Interviewer: Let's start with the two chains. The target is a DUF5666 domain-containing protein, and the sequence shown may be only one domain of it.
Target: MTRHLLCLALLFGATASVQEQAQAVTTTQASIPGKGKYMGVIAKIDATKGVLGMKTKSGKPLMVKATAKTKVIIAGKPAKFSDLAVGDKIVVKGKLDKKKKVVIAALIASK
The binder is a nanobody, numbered straight along its chain.
Starting binder: EVQLVESGGGLVQAGGSLRLSCVASGITISKAFMAWYRQPPGNERDWVATILGSAIDYADSVKGRFTVSRDNAKNTLYLQMNSLEPEDTATYYCWDAPDNIWGQGTLVTVSS

Computed backbone of the complex, before any changes:
């Protein structure tokens, strides 16, 4: 009695597609040196002023300011600052101005 | 139009206490995210404390000595300063983050 063992090789090879260019863009958007990562829930937002306040996991408030260079990503897609809402769980990458306790955002991402 | 008016500054001996007030108009304090800053003589403005709803954070140099609170009926933000030290000498400002509006400041002088 011979038992056949089927070795299932899972190929995680990336299919070459139009999305290859998006992958290269994603690679170039990797961590920015000298920037921190901040996570929290939006508690207040002023889309006209480009300012939001979030509560971090420790319950502390953190002010976040967007600039013209700030990228916003929602559900993995480019979005506008005005698309963010109170209650959104976000990740912010940016530089903390310690004297003003404000994060100048390079990236704001939400699910 | 948003306006912020600070008051309650003055001369106090080291170890003493003061309560600063920031009366707001044009915004609702209970919904604002605001901060206190201070500018020591000849120096840049430094962050003191932030309030966002019920969430509050303090600079390490004032933690345990200063307390932020508000009175929604009076539309006023407070800074209670205890155990004052000469290094606390500064002009104190309240700040409304969304509008980037500052008050005119109130001077606190702590003598040794």
């Amino acid at each position: 009695m011979t038992r056949h063992l089927l070795c299932l090789a899972l190929l995680f090879g990336a299919t070459a597609s139009v999305q290859e260019q998006a992958q290269a863009v994603t690679t170039t958007q990797a961590s920015i040196p000298g920037k921190g990562k901040y996570m929290g829930v939006i508690a207040k937002i002023d889309a006209t002023k480009g300012v939001l306040g979030m509560k971090t996991k420790s319950g502390k408030p953190l002010m976040v300011k967007a600039t013209a260079k700030t990228k916003v990503i929602i559900a993995g897609k480019p979005a506008k600052f005005s698309d963010l809402a109170v209650g959104d769980k976000i990740v912010v990458k940016g530089k903390l101005d310690k004297k003003k306790k404000v994060v100048i955002a390079a990236l704001i991402a939400s699910k | 139009e948003v306006q912020l008016v600070e008051s309650g500054g003055g001369l106090v001996q080291a170890g003493g206490s003061l309560r600063l007030s920031c009366v707001a108009s044009g915004i609702t304090i209970s919904k604002a995210f605001m901060a206190w800053y201070r500018q020591p003589p000849g120096n840049e403005r430094d962050w003191v404390a932030t309030i966002l709803g019920s969430a509050i954070d303090y600079a390490d140099s004032v933690k345990g000595r200063f307390t932020v609170s508000r009175d929604n009926a009076k539309n006023t933000l407070y800074l209670q300063m205890n155990s004052l030290e000469p290094e606390d000498t500064a002009t104190y400002y309240c700040w409304d983050a969304p509008d980037n509006i500052w008050g005119q400041g109130t001077l606190v002088t702590v003598s040794s």
Where do they meet?

Designer: On a face of the target built mostly from strands, with a loop around K99 and K100. It has nonpolar patches, notably P61 and M63, among many lysines: K44, K49, K55, K60, K99, K100 and K101. D46 is a lone acid there. On the binder, CDR2 covers P61 and K60, CDR3 reaches M63, K44 and K49, and framework residues such as Y37 and W47 meet the K99 to K101 stretch. The structures are models, and every effect on binding I describe is a prediction drawn from them, not a measurement.

Interviewer: The starting design is our first template. What's the likely effect of A55→Y, in CDR2?

Designer: A55 is a small residue packed against the target's K55 and P61. The substitution is likely a loss in binding. Y55 can't be placed with confidence, so its contacts are unknown. My inference is that the space suits a small side chain better than a bulky ring. The template stays.

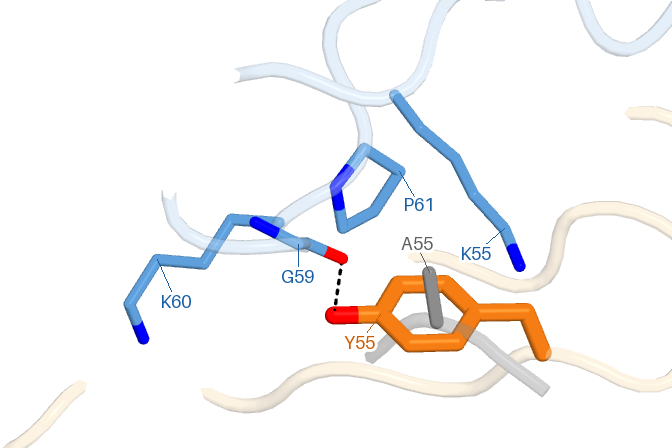
The A55→Y substitution beside target residues K55, G59, K60 and P61, with the old side chain in gray, the new one in orange and the target in blue. These views use one predicted model apiece and draw its polar contacts as dashes; the discussion ignores those that don't recur across predictions.

Interviewer: Still in CDR2, is the predicted effect of D57→L on affinity positive, negative, or null?

Designer: D57 packs on the target's K60 and P61 and forms salt bridges with K60 and K101. The predicted effect is negative. The model gives no dependable position for L57, but leucine has no charge to offer those lysines, which probably explains the loss. The template is unchanged.

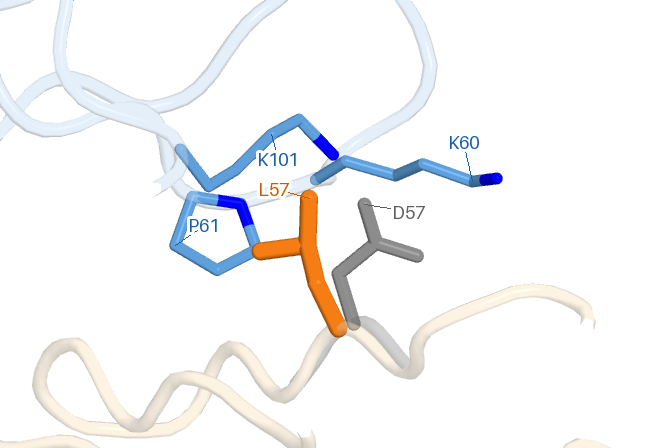
The D57→L substitution near target residues K60, P61 and K101, with the mutant laid onto the earlier design's pose.

Interviewer: What would you expect if P98→D, in CDR3, were applied to the binder and then tested against the target?

Designer: P98 packs against the target's K44 and D46. Expect weaker binding, likely. D98 has no reliable placement. The probable problem is swapping a nonpolar side chain for an acid close to the target's own acid, D46. P98 remains in the template.

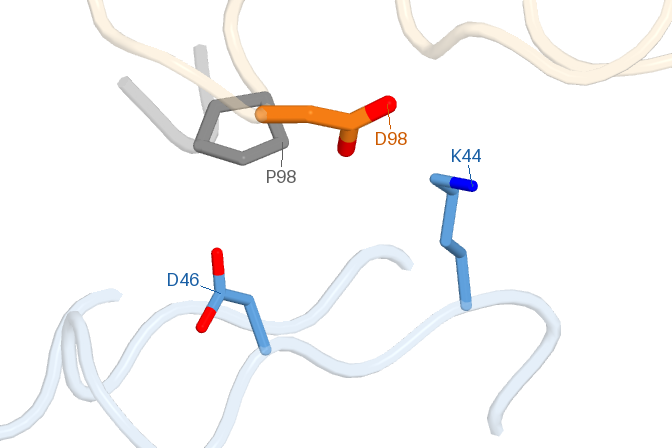
The P98→D substitution near target residues K44 and D46.

Interviewer: Now a double mutant in CDR2, T50→H with S54→Y. Give a verdict on the prediction: tighter, looser, or same binding?

Designer: T50 packs on the target's P61, while S54 only grazes K55. The prediction is looser. Neither new side chain settles into a trustworthy position, so the contacts don't explain the result. Both are larger than what they replace, which may be the trouble, but the pair can't tell us which one matters. Neither is carried forward.

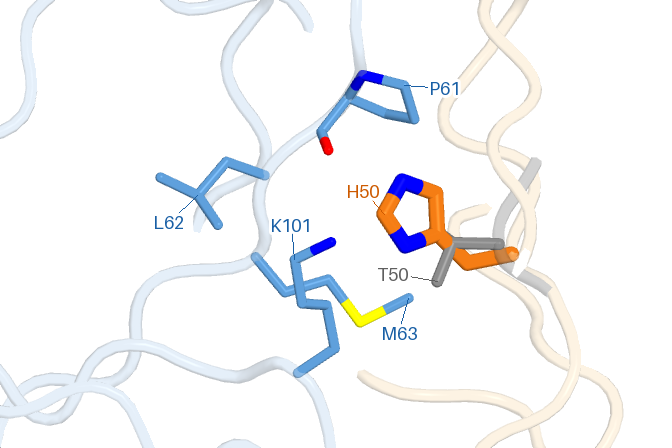
The T50→H substitution near target residues P61, L62, M63 and K101, with the mutant laid onto the earlier design's pose.

Interviewer: Next, two substitutions in CDR3, P98→F and N100→D. Is this mutant predicted to bind the target more tightly or more loosely than the template does?

Designer: P98 has its contacts with K44 and D46, and N100 has no steady contact with the target. The mutant is predicted to bind far more tightly. F98 now packs on K44, I45, D46, V51, L52, G53 and M63, a much broader surface. D100 only just reaches the target's K100. Around them, F33 moves from K44 to P61 and L62, L52 gains K44, and W47 gives up its contacts with K99 and K100. The large aromatic side chain covering nonpolar surface is a likely contributor, but the two substitutions arrive together, so neither gets sole credit. Both enter the template.

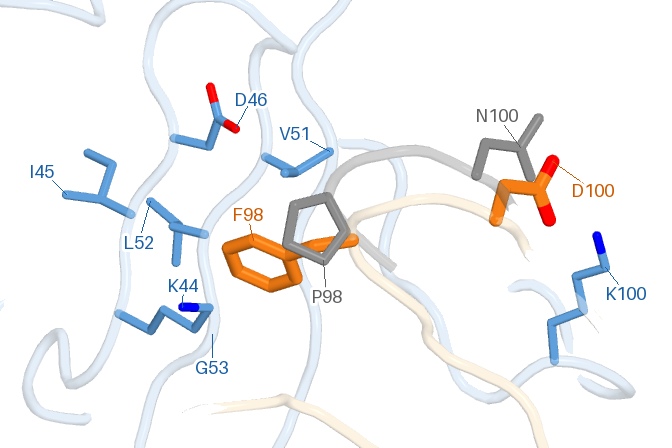
The P98→F and N100→D substitutions near target residues K44, I45, D46, V51, L52, G53 and K100.

Interviewer: On that new template, what's the likely effect of T50→L together with S54→G?

Designer: As before, T50 packs on the target's P61 and S54 has only a marginal contact with K55. There's likely no real change. L50 leans on K101 instead of P61, and G54 stays marginal. Elsewhere, the binder's own D46 packs on the target's K99, W47 has a backbone-to-backbone hydrogen bond with K99, and D57 adds a salt bridge with K101. Perhaps these gains only offset the lost P61 contact. The template keeps T50 and S54.

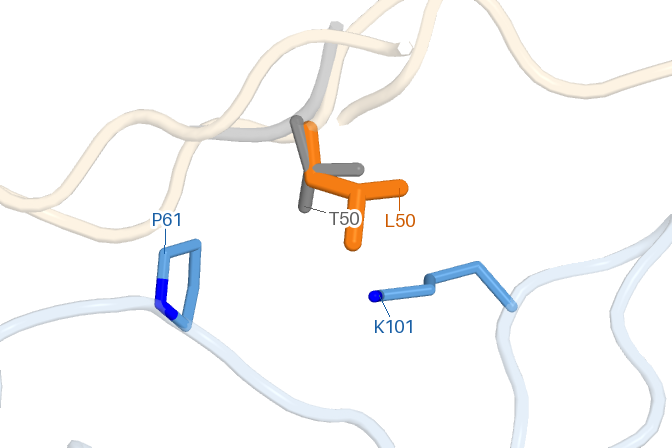
The T50→L substitution near target residues P61 and K101.

Interviewer: Back to CDR3. Is the predicted effect of F98→L on affinity positive, negative, or null?

Designer: F98 is the residue spread over the target's K44, I45, D46, V51, L52, G53 and M63. The predicted effect is negative, and large. L98 has no confident placement. Leucine is also nonpolar, so greasiness alone doesn't seem to be enough; the likely shortfall is the size and flat aromatic face of phenylalanine. F98 stays.

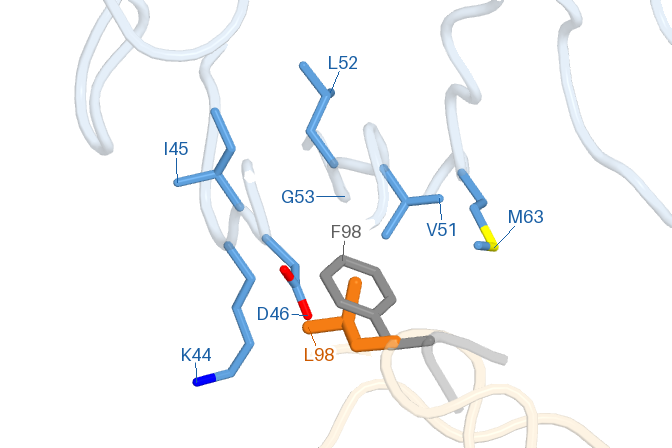
The F98→L substitution near target residues K44, I45, D46, V51, L52, G53 and M63.

Interviewer: What would you expect if D57→M were applied to the binder and then tested?

Designer: In this template D57 packs on the target's K60 and P61 and holds a salt bridge with K60. Expect much weaker binding, probably. M57 can't be positioned reliably. As with leucine at this site, methionine brings no negative charge for K60, and that is the simplest inference. D57 stays.

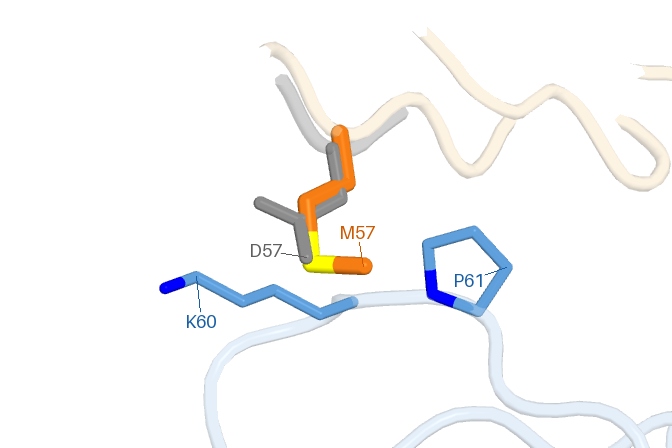
The D57→M substitution near target residues K60 and P61.

Interviewer: Give a verdict on D57→W combined with F98→Y: is the predicted binding tighter, looser, or the same?

Designer: That touches both the K60 salt bridge from D57 and the broad packing of F98. The prediction is much looser. Neither W57 nor Y98 has a dependable pose. Losing the acid at 57 is a plausible cause, since tryptophan is uncharged too. Y98 keeps an aromatic ring but adds a polar hydroxyl, and this pair can't show what that does alone. The template holds.

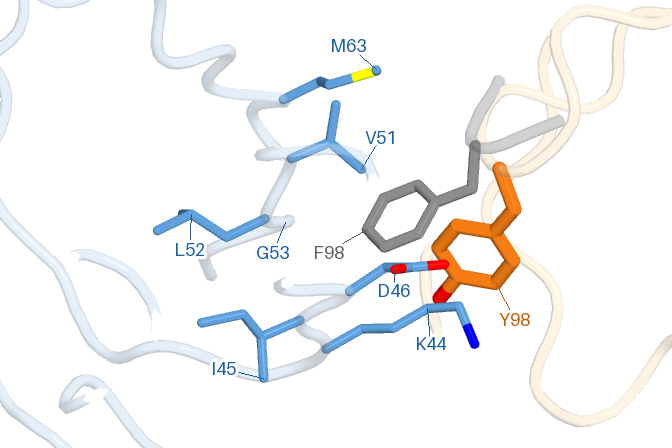
The F98→Y substitution near target residues K44, I45, D46, V51, L52, G53 and M63, with the mutant laid onto the earlier design's pose.

Interviewer: Take D99→R, also in CDR3. Is the mutant predicted to bind more tightly or more loosely than the template?

Designer: D99 makes a salt bridge with the target's K49. The mutant is predicted to bind far more loosely. R99 keeps only a faint contact with K49, and although L52 picks up P61, that doesn't appear to compensate. The likely reason is charge: an attractive pair becomes two positive groups near each other. D99 remains.

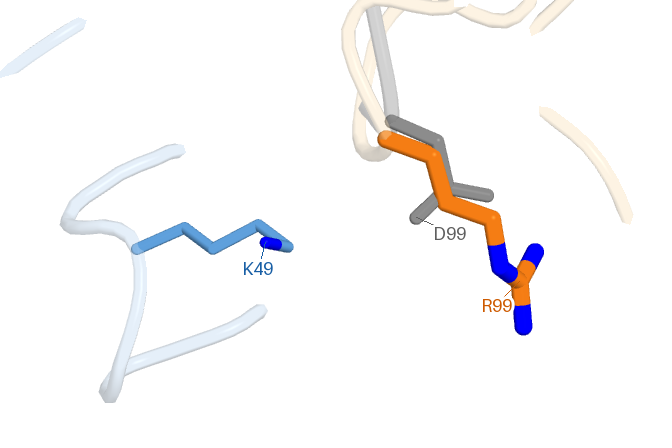
The D99→R substitution near target residue K49.

Interviewer: What's the likely effect of A55→S with D57→N?

Designer: A55 packs on the target's K55 and P61; D57 packs on K60 and P61 and has its salt bridge with K60. This is likely a large loss in binding. Yet S55 keeps its packing and its side chain gains a hydrogen bond to the backbone of G59. N57 keeps its packing too, and D100 gains a salt bridge with K100. What disappears is the charge pair at K60, which fits the other results at position 57, though A55→S can't be cleared of blame. Neither is adopted.

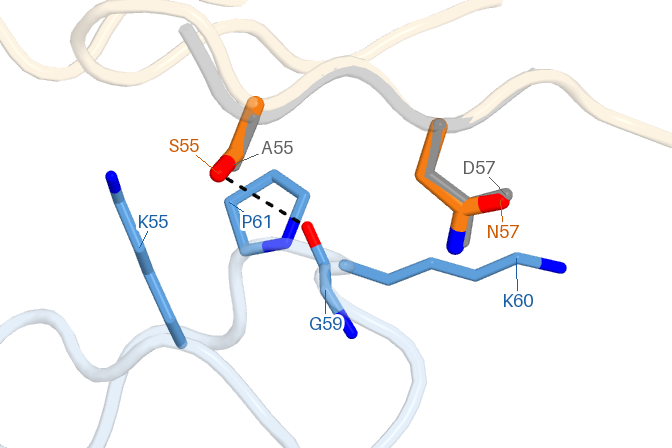
The A55→S and D57→N substitutions near target residues K55, G59, K60 and P61.

Interviewer: Is the predicted effect of D100→Y on affinity positive, negative, or null?

Designer: D100, in CDR3, makes only slight contact with the target's K100. The predicted effect is negative, and large. Y100 has no confident position. Such a light contact doesn't account for the size of the drop, but losing a negative charge near a lysine is a reasonable partial explanation. D100 stays in the template.

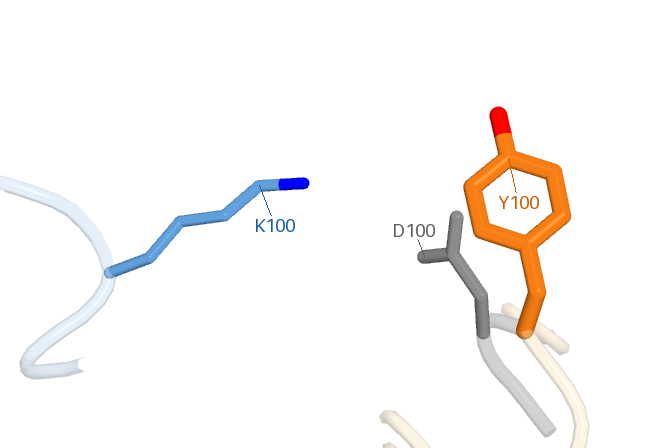
The D100→Y substitution near target residue K100, with the mutant laid onto the earlier design's pose.

Interviewer: In CDR2, what would you expect if I51→L and L52→D were applied together?

Designer: I51 barely meets the target's P61, whereas L52 packs on A43, K44 and G53. Expect far weaker binding, likely. Neither replacement can be placed with confidence. Putting a charged, polar side chain where a nonpolar one packs is the probable weakness, though I51→L isn't tested separately. The template keeps I51 and L52.

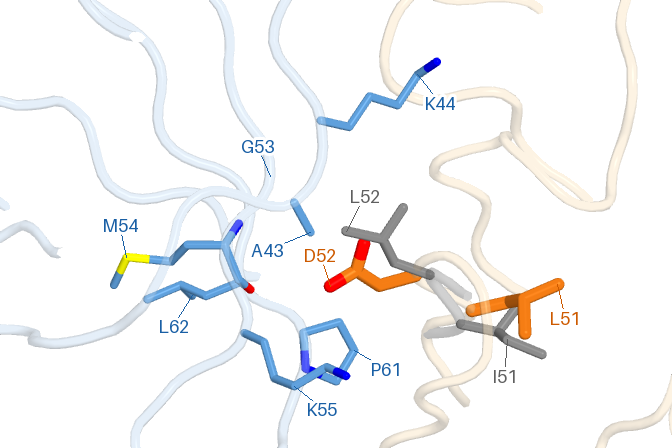
The I51→L and L52→D substitutions near target residues A43, K44, G53, M54, K55, P61 and L62, with the mutant laid onto the earlier design's pose.

Interviewer: Over to CDR1. Give a verdict on F33→M: is the predicted binding tighter, looser, or the same?

Designer: F33 packs on the target's G53, P61, L62 and M63. The prediction is tighter, by a clear margin. M33 touches the same four residues, and the backbone of F98 gains a hydrogen bond to K49. Methionine is nonpolar like phenylalanine but more flexible, so it may fit this patch better; the unchanged contact list can't confirm that. M33 joins F98 and D100 in the template.

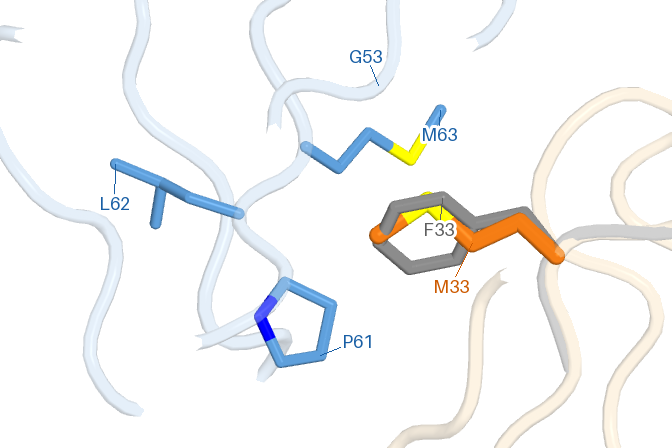
The F33→M substitution near target residues G53, P61, L62 and M63, with the old binder laid onto the new pose.

Interviewer: With M33 in place, is W95→L plus F98→W, both in CDR3, predicted to bind more tightly or more loosely?

Designer: W95 packs on the target's M63 and K100. F98 covers K44, I45, D46, V51, L52 and G53, and its backbone bonds to K49. The mutant is predicted to bind far more loosely. W98 keeps that packing but not the backbone hydrogen bond. L95 loses steady contact altogether, A97 loses M63, and Y37 trades its packing on K100 for a side-chain hydrogen bond to the backbone of K99. The smaller, non-aromatic residue at 95 probably hurts, but the shares can't be separated. W95 and F98 stay.

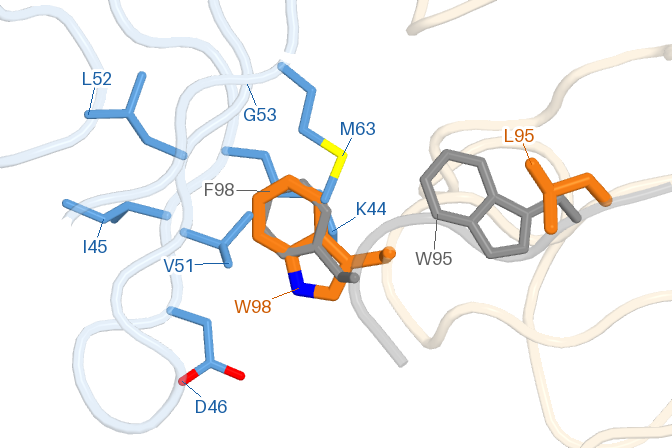
The W95→L and F98→W substitutions near target residues K44, I45, D46, V51, L52, G53 and M63.

Interviewer: And what's the likely effect of L52→F with S54→K in CDR2?

Designer: L52 packs on the target's A43, K44 and G53, and S54 just brushes K55. It's likely a large loss in binding. Oddly, F52 keeps those contacts and adds P61, the binder's D46 gains a salt bridge with K99, and F98 gains M63. K54 has no steady contact. The listed contacts don't explain the drop; another positive charge near the target's K55 may contribute. Neither substitution is kept.

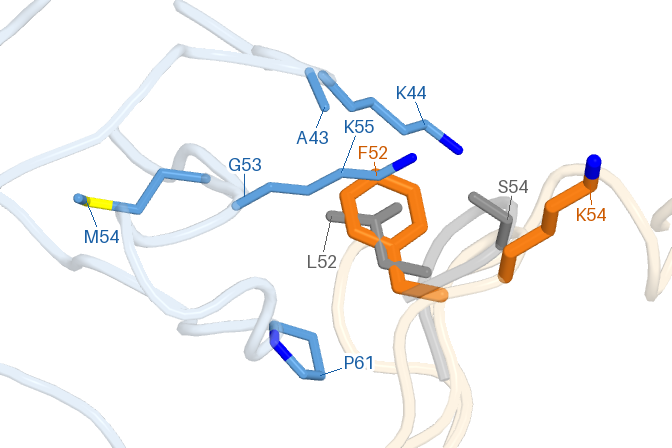
The L52→F and S54→K substitutions near target residues A43, K44, G53, M54, K55 and P61.

Interviewer: So which design stands as the overall best?

Designer: The template carrying F33→M, P98→F and N100→D, predicted to bind far better than the starting design.
Final binder: EVQLVESGGGLVQAGGSLRLSCVASGITISKAMMAWYRQPPGNERDWVATILGSAIDYADSVKGRFTVSRDNAKNTLYLQMNSLEPEDTATYYCWDAFDDIWGQGTLVTVSS

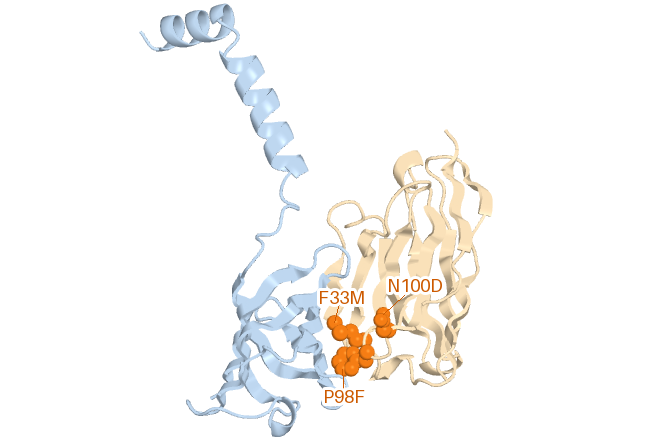
The whole final complex, with the target in pale blue, the binder in pale orange and the side chains that differ from the start as orange spheres.

Interviewer: What does this target want from a binder?

Designer: The predictions favor nonpolar packing framed by well-placed acids. Position 98 carries the center: phenylalanine spreads over the target's K44 to G53 region, and leucine is a poor substitute. Tyrosine and tryptophan appear only in losing pairs, so they remain unsettled. Position 33 favors methionine over phenylalanine against P61, L62 and M63. W95 and L52 also look worth keeping, though their replacements were always paired with others.

The lysines call for negative partners. D57 faces K60, and all four uncharged replacements accompany a predicted loss, two of them as single substitutions. D99 faces K49, where arginine does badly. D100 sits by K100 and forms a salt bridge there in the final model; tyrosine is much worse.

In CDR2, keep position 55 small: tyrosine is unfavorable, while serine is tested only alongside the loss of D57. Positions 50 and 54 accept leucine and glycine together with little change, but not histidine and tyrosine together. Above all, the predictions advise against adding positive charge beside the lysines, removing the acids that face them, or placing an acid at 98, close to the target's D46.